Q: What chemical problem does this site pose?

A: The target, an esterase from Bacteroidota, presents a strand whose backbone needs hydrogen-bond partners, among side chains that mix hydrophobic and charged groups. A binder has to suit both. All structures and binding outcomes here are computational predictions, and none has been measured.

Q: Here are the sequences.

Target: MERVELNMPEKVLFTTRIPLRITDMNYSGHLGNDAVLSIAHEARIQFFSHFGFTEMNLGGTGIIMADAAIKFISEAFAHEVLDVTMSVDGFTRVGFSLFYHFRSQNRDVAIIRTNIVCFDYENRKVVSLPPHVKDMWI

Starting minibinder: SDDETIEVSPLQDPDFTVRVYVSFKDGKHTARAEVDKPNVSVKAEFYKDEDGNPILVITFTFKKS

A model of the two together, with the target as the first chain:
């Protein structure tokens, strides 16, 4: 398995704020590692909606997640608000990489990457990334 | 430093969820993944970047049935 160095692309496409709740904490009192991908999922839904898409209809196609990578940088706690910044990179004929930068109080909390592949669920096959979707993010 | 279960859904299928079991005990970072579907395999791995930050990678492989 190839080792990944997770760094944010320079172009910011979207920013949102997601308040941390007590249910996001593990029993040690800090943001649970399990909550990181759940919060990233919320951010991804907001990102797609901002551009007029859903996970079920990304320019006429569905999607699958080929992989997820998480870099854990620092702790975060209930009562904090995550600033989530999103970028897109790694375009291929069939997909792209979403990048998520979690910050709180000017601290880096995590960087996440999800590799996304466009998928036709009816025919159960990988399909091309629609060009008009890519054009919105380049 | 706790044992945690991460649930992740690589597909738009409400009946399909992958569980990743992670442990941050005693300075060790380990991960193991399970999936209850014959046409999908999953791998989880921990390592550290050059700055010592832990990185968890979860990779899905989809097989034709």
């Amino acid at each position: 398995m190839e080792r990944v160095e997770l760094n944010m692309p320079e172009k910011v496409l979207f920013t949102t704020r997601i308040p941390l709740r007590i249910t996001d904490m593990n029993y040690s009192g800090h943001l649970g590692n399990d909550a990181v991908l759940s919060i990233a999922h919320e951010a991804r839904i907001q990102f797609f909606s901002h551009f007029g898409f859903t996970e079920m209809n990304l320019g006429g196609t569905g999607i699958i997640m080929a992989d997820a990578a998480i870099k854990f940088i620092s702790e975060a706690f209930a009562h904090e608000v995550l600033d989530v910044t999103m970028s897109v990179d790694g375009f291929t004929r069939v997909g792209f990489s979403l990048f998520y930068h979690f910050r709180s109080q000017n601290r880096d909390v995590a960087i996440i990457r999800t590799n996304i592949v466009c998928f036709d669920y009816e025919n159960r096959k990988v399909v091309s990334l629609p060009p008009h979707v890519k054009d919105m993010w380049i | 430093s706790d044992d945690e279960t991460i649930e992740v859904s690589p597909l738009q299928d409400p009946d399909f969820t992958v569980r990743v079991y992670v442990s941050f005990k005693d300075g060790k970072h380990t991960a193991r993944a399970e999936v209850d579907k014959p046409n999908v395999s999953v791998k989880a791995e921990f390592y550290k970047d050059e700055d010592g930050n832990p990185i968890l990678v979860i990779t899905f492989t989809f097989k034709k049935s």

How do they meet?

A: The binder's fifth strand pairs with the target's backbone from Ala66 to Phe72. Its first strand meets the target's helical Asn33 and Asp34, the following loop lies by target Ile64 and Tyr121, and its fourth strand meets the target's N-terminus. Each design mutates only the binder and is compared with the reference, the best so far, initially this sequence.

Q: What comes of valine in place of Glu4, phenylalanine in place of Ile6, leucine in place of Val8 and alanine in place of Ile55?

A: They are predicted to be tolerated, and the reference stays. In the first strand, Phe6 adds packing on target Leu37 and Phe72, and Leu8 settles against Leu37. However, Val4 cannot keep the hydrogen bonds to target Asn26 and Asn33, and Ala55 leaves target Lys71. These changes may cancel.

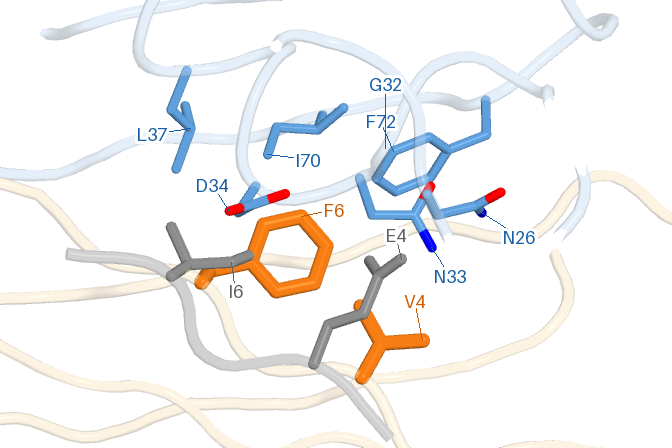
Phenylalanine in place of Ile6 and valine in place of Glu4 near target Asn33 and Asp34, with old side chains gray, new ones orange and target residues blue. Dashes in these pictures mark polar contacts in a single prediction; the text goes by what most predictions agree on, which may be fewer bonds.

Q: And methionine in place of Leu56 with tyrosine in place of Phe60, in the fifth strand?

A: The predicted loss is large. Both keep their backbone bonds, while Met56 adds target Phe72 and Tyr60 adds target Asp67. Binder Glu4 loses target Asn26, but the contacts hardly explain such a drop.

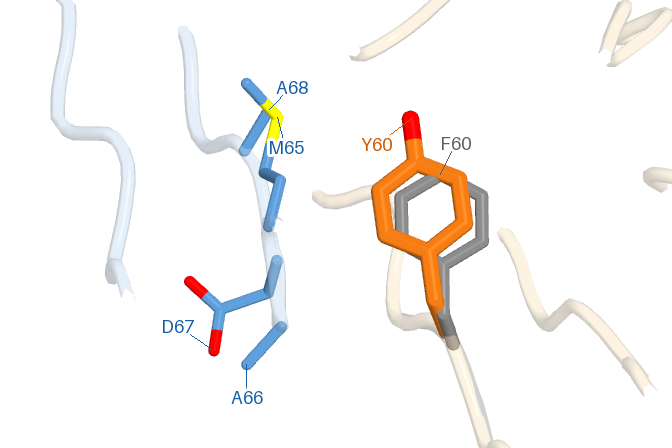
Tyrosine in place of Phe60, beside target Met65 and Asp67.

Q: What about valine in place of Ile55 and arginine in place of Thr59, in that same strand?

A: This design comes out ahead in the prediction and becomes the reference. Val55 still touches target Lys71. Arg59 retains target Asp67 and also reaches target Met1. A long, positive side chain plausibly suits that acidic neighbour, though either mutation could be responsible.

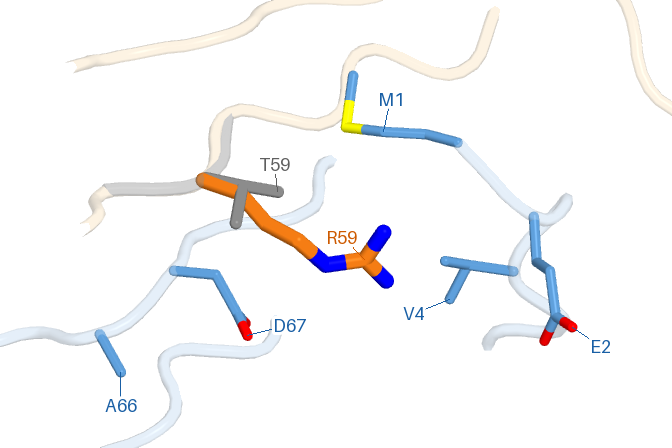
Arginine in place of Thr59, near target Met1 and Asp67.

Q: How does arginine in place of Leu56 fare with methionine in place of Phe60?

A: The modelled interface deteriorates sharply, and no reliable bound arrangement emerges. Leu56 and Phe60 pair with target Ile70 and Ala66 in the reference, so adding a charge and removing a ring may unsettle that pairing.

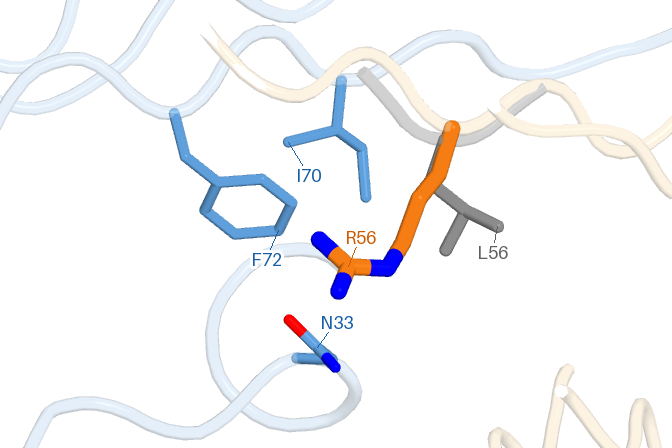
Arginine in place of Leu56, near target Ile70 and Phe72.

Q: And isoleucine in place of Val55 with serine in place of Arg59?

A: That is a predicted loss. Ile55 touches target Lys71 as valine does, but short Ser59 loses target Met1 and only grazes Asp67. This points to position 59 without isolating it.

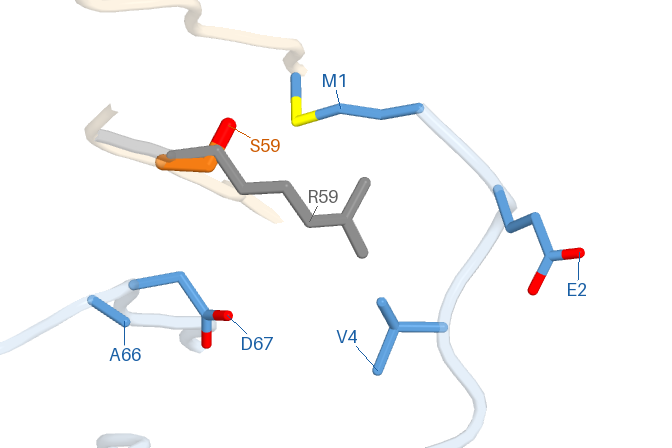
Serine in place of Arg59, near target Met1 and Asp67.

Q: What follows from proline in place of Gln12, in the loop, and glutamine in place of Asp49, in the fourth strand?

A: The modelled interface improves, and both are carried forward. Pro12 keeps target Glu55 and Met56, gives up Tyr121, and may stiffen the loop. Where Asp49 only brushes target Lys71, neutral Gln49 packs against it and hydrogen-bonds to target Glu5 and the Leu6 backbone. Either could account for the gain.

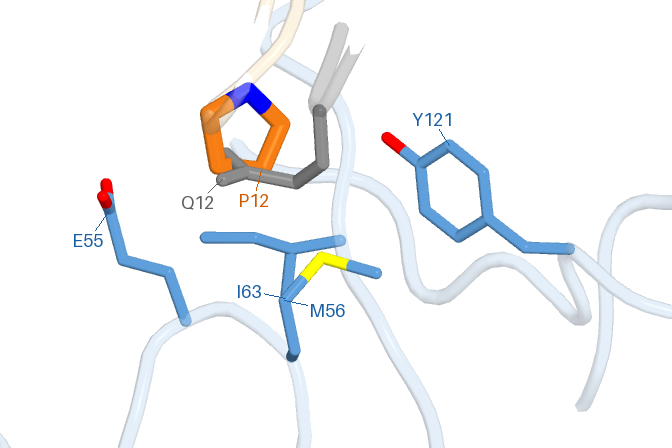
Proline in place of Gln12, near target Glu55, Met56 and Tyr121.

Q: What of phenylalanine in place of Tyr47, arginine in place of Pro54, phenylalanine in place of Ile58 and leucine in place of Phe60?

A: Together they are predicted to be damaging. Phe47 shifts toward target Met1 and Arg3, and Phe58 gains target Leu37 and Met65. Arg54 and Leu60 keep their backbone bonds but stop packing on target Phe72 and Met65 to Asp67, respectively, which may outweigh the additions.

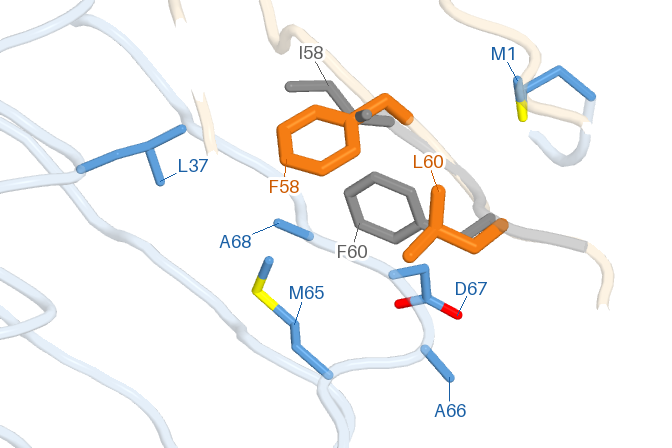
Phenylalanine in place of Ile58 and leucine in place of Phe60, near target Leu37 and Met65.

Q: And leucine in place of Glu4 with proline in place of Phe24, in the second strand?

A: The design comes out behind in the prediction. Leu4 still touches target Asn33 but cannot hydrogen-bond to it or to Asn26 as glutamate does. Phe24 has little target contact to lose, though proline could distort its strand.

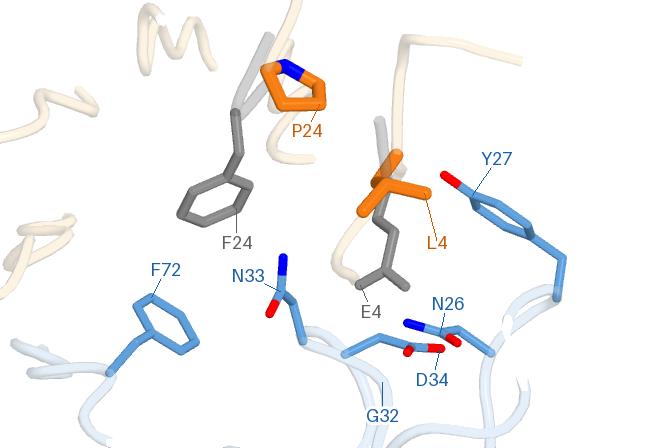
Leucine in place of Glu4 and proline in place of Phe24, near target Asn26 and Asn33.

Q: How about phenylalanine in place of Asp13, proline in place of Lys48, aspartate in place of Gln49 and lysine in place of Glu50?

A: The set is predicted to be advantageous and becomes the reference. In the loop, Phe13 packs on target Met56 and Tyr121, where aspartate has no lasting contact. Lys50 removes a negative charge near target Glu5. Asp49 brings one back and loses glutamine's hydrogen bonds, but forms a salt bridge with target Lys71. Pro48 makes little contact. New hydrophobic burial is a plausible contributor, though no mutation is isolated.

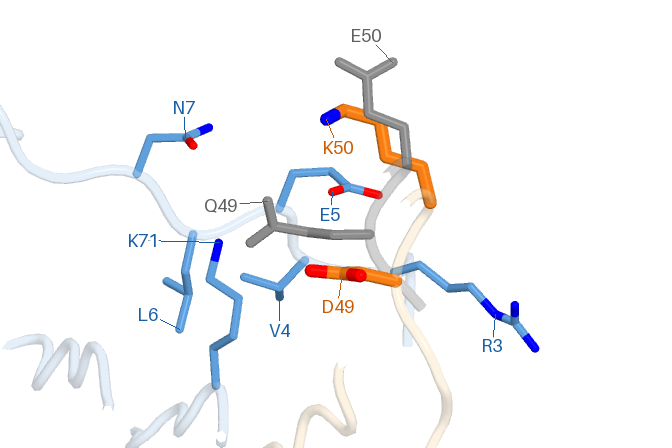
Aspartate in place of Gln49 and lysine in place of Glu50, near target Glu5 and Lys71.

Q: What happens with histidine in place of Pro54 and serine in place of Leu56?

A: A large loss is predicted. The backbone bonds survive, and Ser56 touches target Phe72, but His54 lacks proline's packing on that ring. Serine may also support the binder's strand less well than leucine.

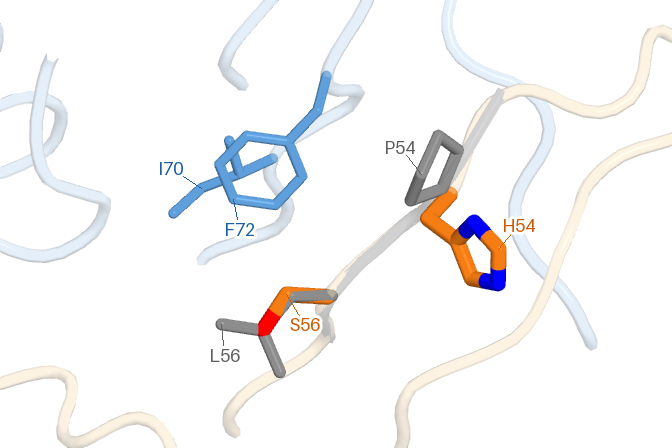
Serine in place of Leu56 and histidine in place of Pro54, beside target Ile70 and Phe72.

Q: And lysine in place of Thr5, leucine in place of Pro10, isoleucine in place of Val55 and methionine in place of Phe60?

A: The modelled interface deteriorates. Leu10 loses the loop's backbone bond to target Met65, and Met60 lacks the ring's packing on target Met65 to Asp67, both plausible costs. Lys5 has no lasting contact, and Ile55 keeps target Lys71.

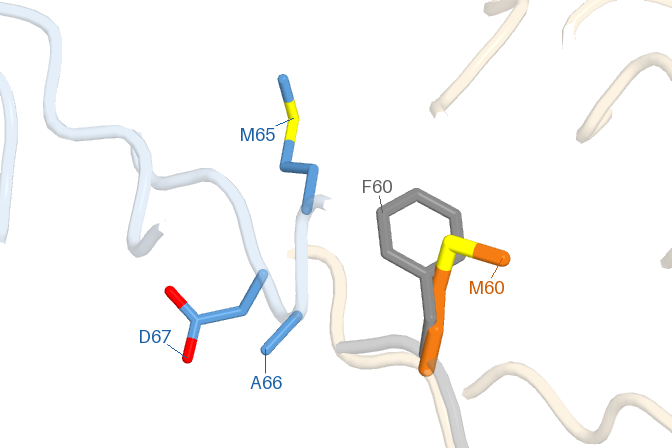
Methionine in place of Phe60, beside target Met65, Ala66 and Asp67.

Q: What about arginine in place of Phe46, in the fourth strand, with methionine in place of Leu56?

A: This pair falls behind in the prediction. Arg46 gives up the aromatic contact with target Phe72 and only grazes target Asn33. Met56 reaches Phe72, apparently without compensating.

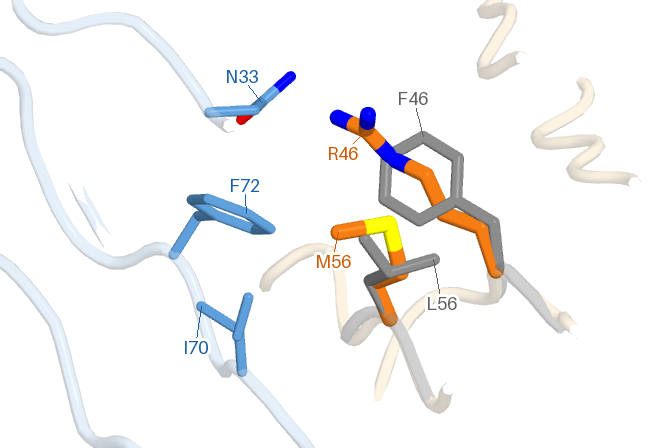
Methionine in place of Leu56 and arginine in place of Phe46, near target Phe72.

Q: And valine in place of Pro10 with threonine in place of Arg59?

A: They are predicted to be severely damaging. Val10 trades packing and a backbone bond at target Met65 for contact with Leu37. Thr59 still touches target Asp67, but loses Met1 and the salt bridge that arginine makes with Asp67 in this reference. Binder Glu4 also loosens from target Asn33, so the cost may be spread widely.

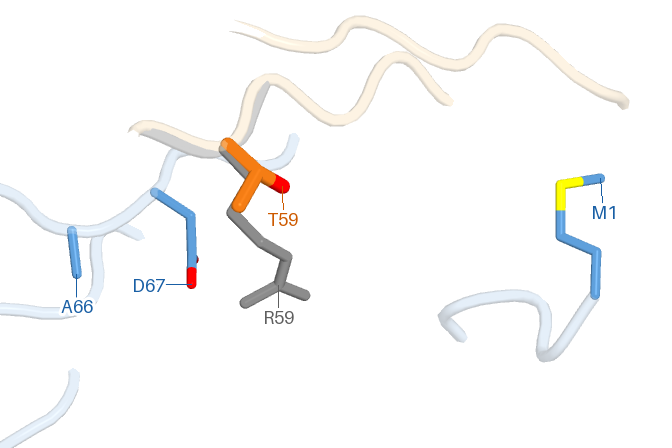
Threonine in place of Arg59, near target Met1 and Asp67.

Q: What comes of glutamine in place of Glu4, arginine in place of Tyr47, leucine in place of Pro48 and glutamate in place of Phe62?

A: The design comes out far behind in the prediction. Arg47 gains a salt bridge with target Glu2, and Leu48 a backbone bond with target Val4. But Gln4 loses the bond to target Asn33's backbone, and Glu62 abandons target Ile64, a hydrophobic partner ill suited to a charge. Binder Phe46 also leaves target Phe72.

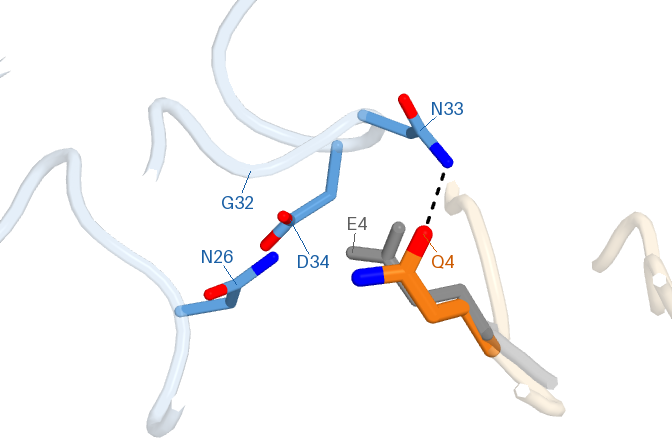
Glutamine in place of Glu4, near target Asn33 and Asp34.

Q: And isoleucine in place of Pro48 with alanine in place of Val57?

A: The result is a predicted loss. Ile48 makes no lasting contact, the smaller Ala57 exchanges target Val4 for Met1, and binder Phe46 loses target Phe72. Thinner hydrophobic packing may be the reason.

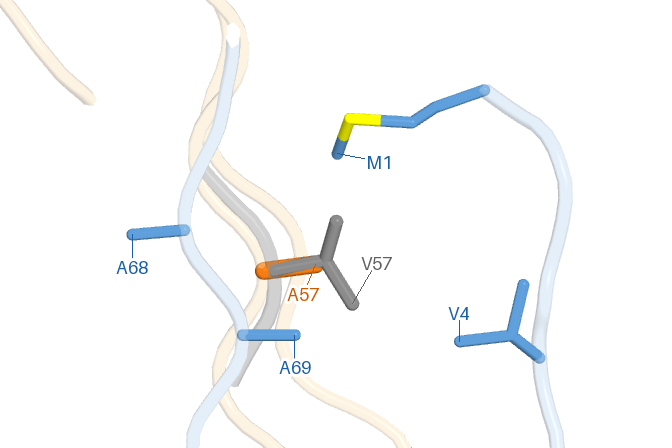
Alanine in place of Val57, near target Met1 and Val4.

Q: How do aspartate in place of Phe13, glutamine in place of Lys43, isoleucine in place of Arg59 and isoleucine in place of Phe60 fare?

A: They are predicted to be damaging. Asp13 loses its packing on target Met56 and Tyr121, Ile59 loses the salt bridge to target Asp67, and Ile60 keeps only its backbone bond. Any of these could matter, while position 43 has little contact either way.

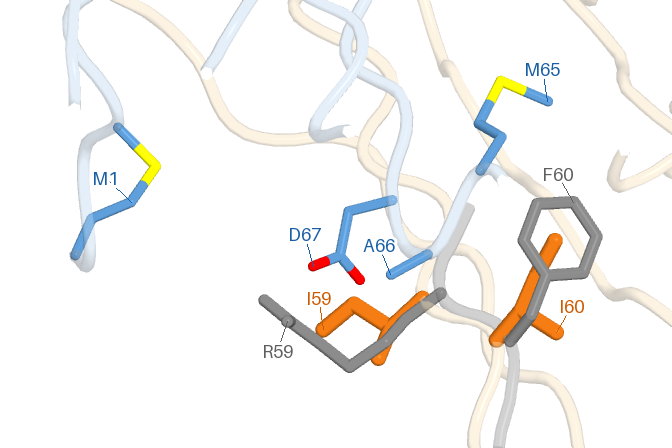
Isoleucine in place of both Phe60 and Arg59, near target Met65 and Asp67.

Q: What about isoleucine in place of Phe13 and tryptophan in place of Phe62?

A: The modelled interface deteriorates. Ile13 keeps target Met56 but misses Tyr121, while the bulkier Trp62 meets only target Ile64, as phenylalanine does. This suggests that a ring suits position 13, although tryptophan may carry its own cost.

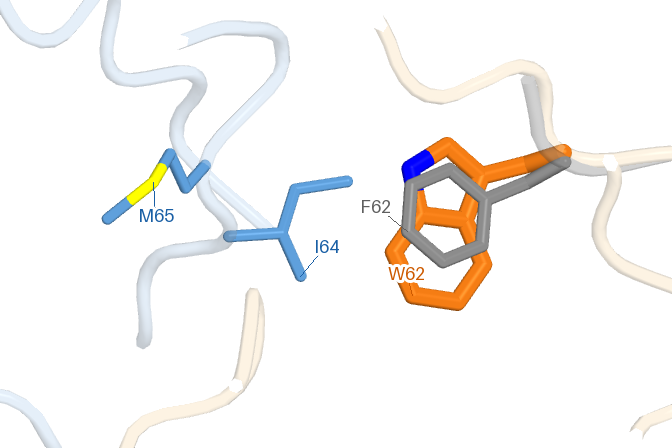
Tryptophan in place of Phe62, beside target Ile64 and Met65.

Q: And leucine in place of Glu4, glutamate in place of Pro54, leucine in place of Ile58 and aspartate in place of Lys64?

A: A loss is predicted, despite a new salt bridge from Asp64, in a loop, to target Arg124. Leu58 keeps its backbone bond, but Leu4 loses its hydrogen bonds to target Asn33, and Glu54 stops packing on target Phe72, as does binder Phe46.

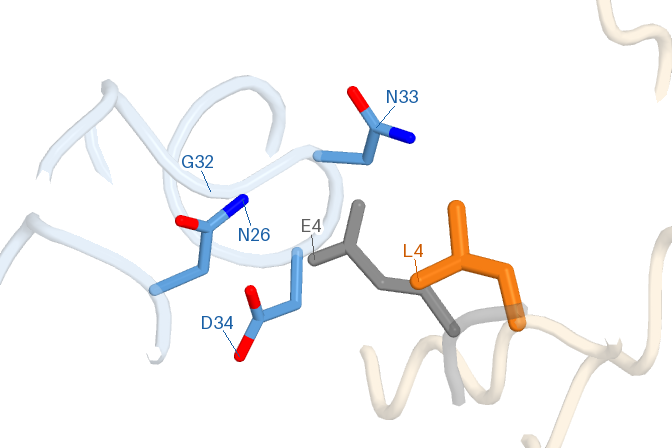
Leucine in place of Glu4, near target Asn33 and Asp34.

Q: What follows from leucine in place of Ile6, tyrosine in place of Ser9, isoleucine in place of Leu56 and methionine in place of Phe60?

A: The predicted loss is large. Tyr9 and Ile56 reach target Phe72, but Leu6 leaves target Asn33 and Asp34, binder Glu4 loses Asn33, and Met60 retains only target Ala66. Binder residues 11 to 13 find new partners, suggesting that the loop is displaced.

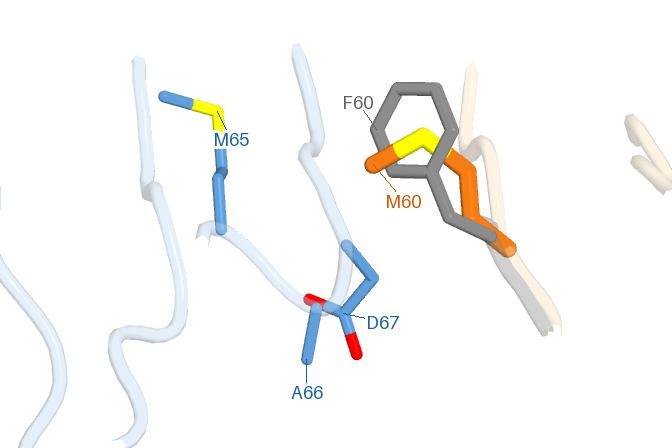
Methionine in place of Phe60, near target Met65 and Asp67.

Q: Which design is best overall?

A: The reference that introduces Phe13, which comes out far ahead of the start in the prediction, with a confidently modelled interface. It differs by Pro12, Phe13, Pro48, Lys50, Val55 and Arg59.

Its sequence is: SDDETIEVSPLPFPDFTVRVYVSFKDGKHTARAEVDKPNVSVKAEFYPDKDGNPVLVIRFTFKKS

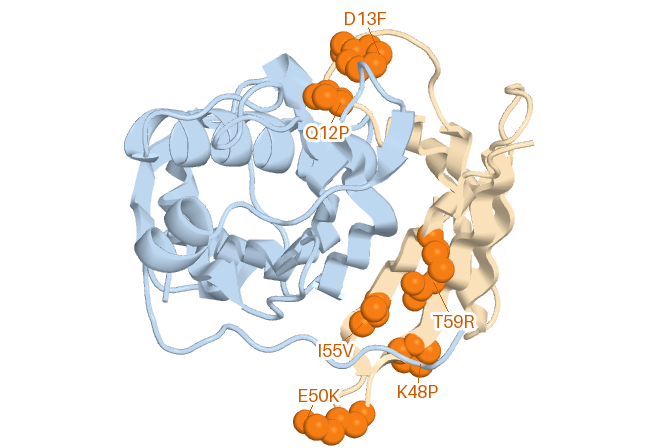
The final complex, with the target pale blue, the binder pale orange and side chains that differ from the start as orange spheres.

Q: What does this target want from a binder?

A: The predictions favor backbone pairing from binder positions 54, 56, 58 and 60 to target Phe72, Ile70, Ala68 and Ala66, with binder Pro10 bonding to target Met65. Around this they favor hydrophobic rings: Phe46 and Pro54 on target Phe72, Phe60 on Met65, Phe62 on Ile64, and Pro12 and Phe13 at the Met56 and Tyr121 patch. They also favor long, positive Arg59 beside target Asp67, and hydrogen bonding from Glu4 to target Asn33, though a design without that bonding is tolerated when it adds packing nearby.

They disfavor putting charges where those rings sit, shortening Arg59, or replacing Leu56 or Phe60, and extra contacts elsewhere often fail to compensate. Because mutations always come in groups, each preference is an inference.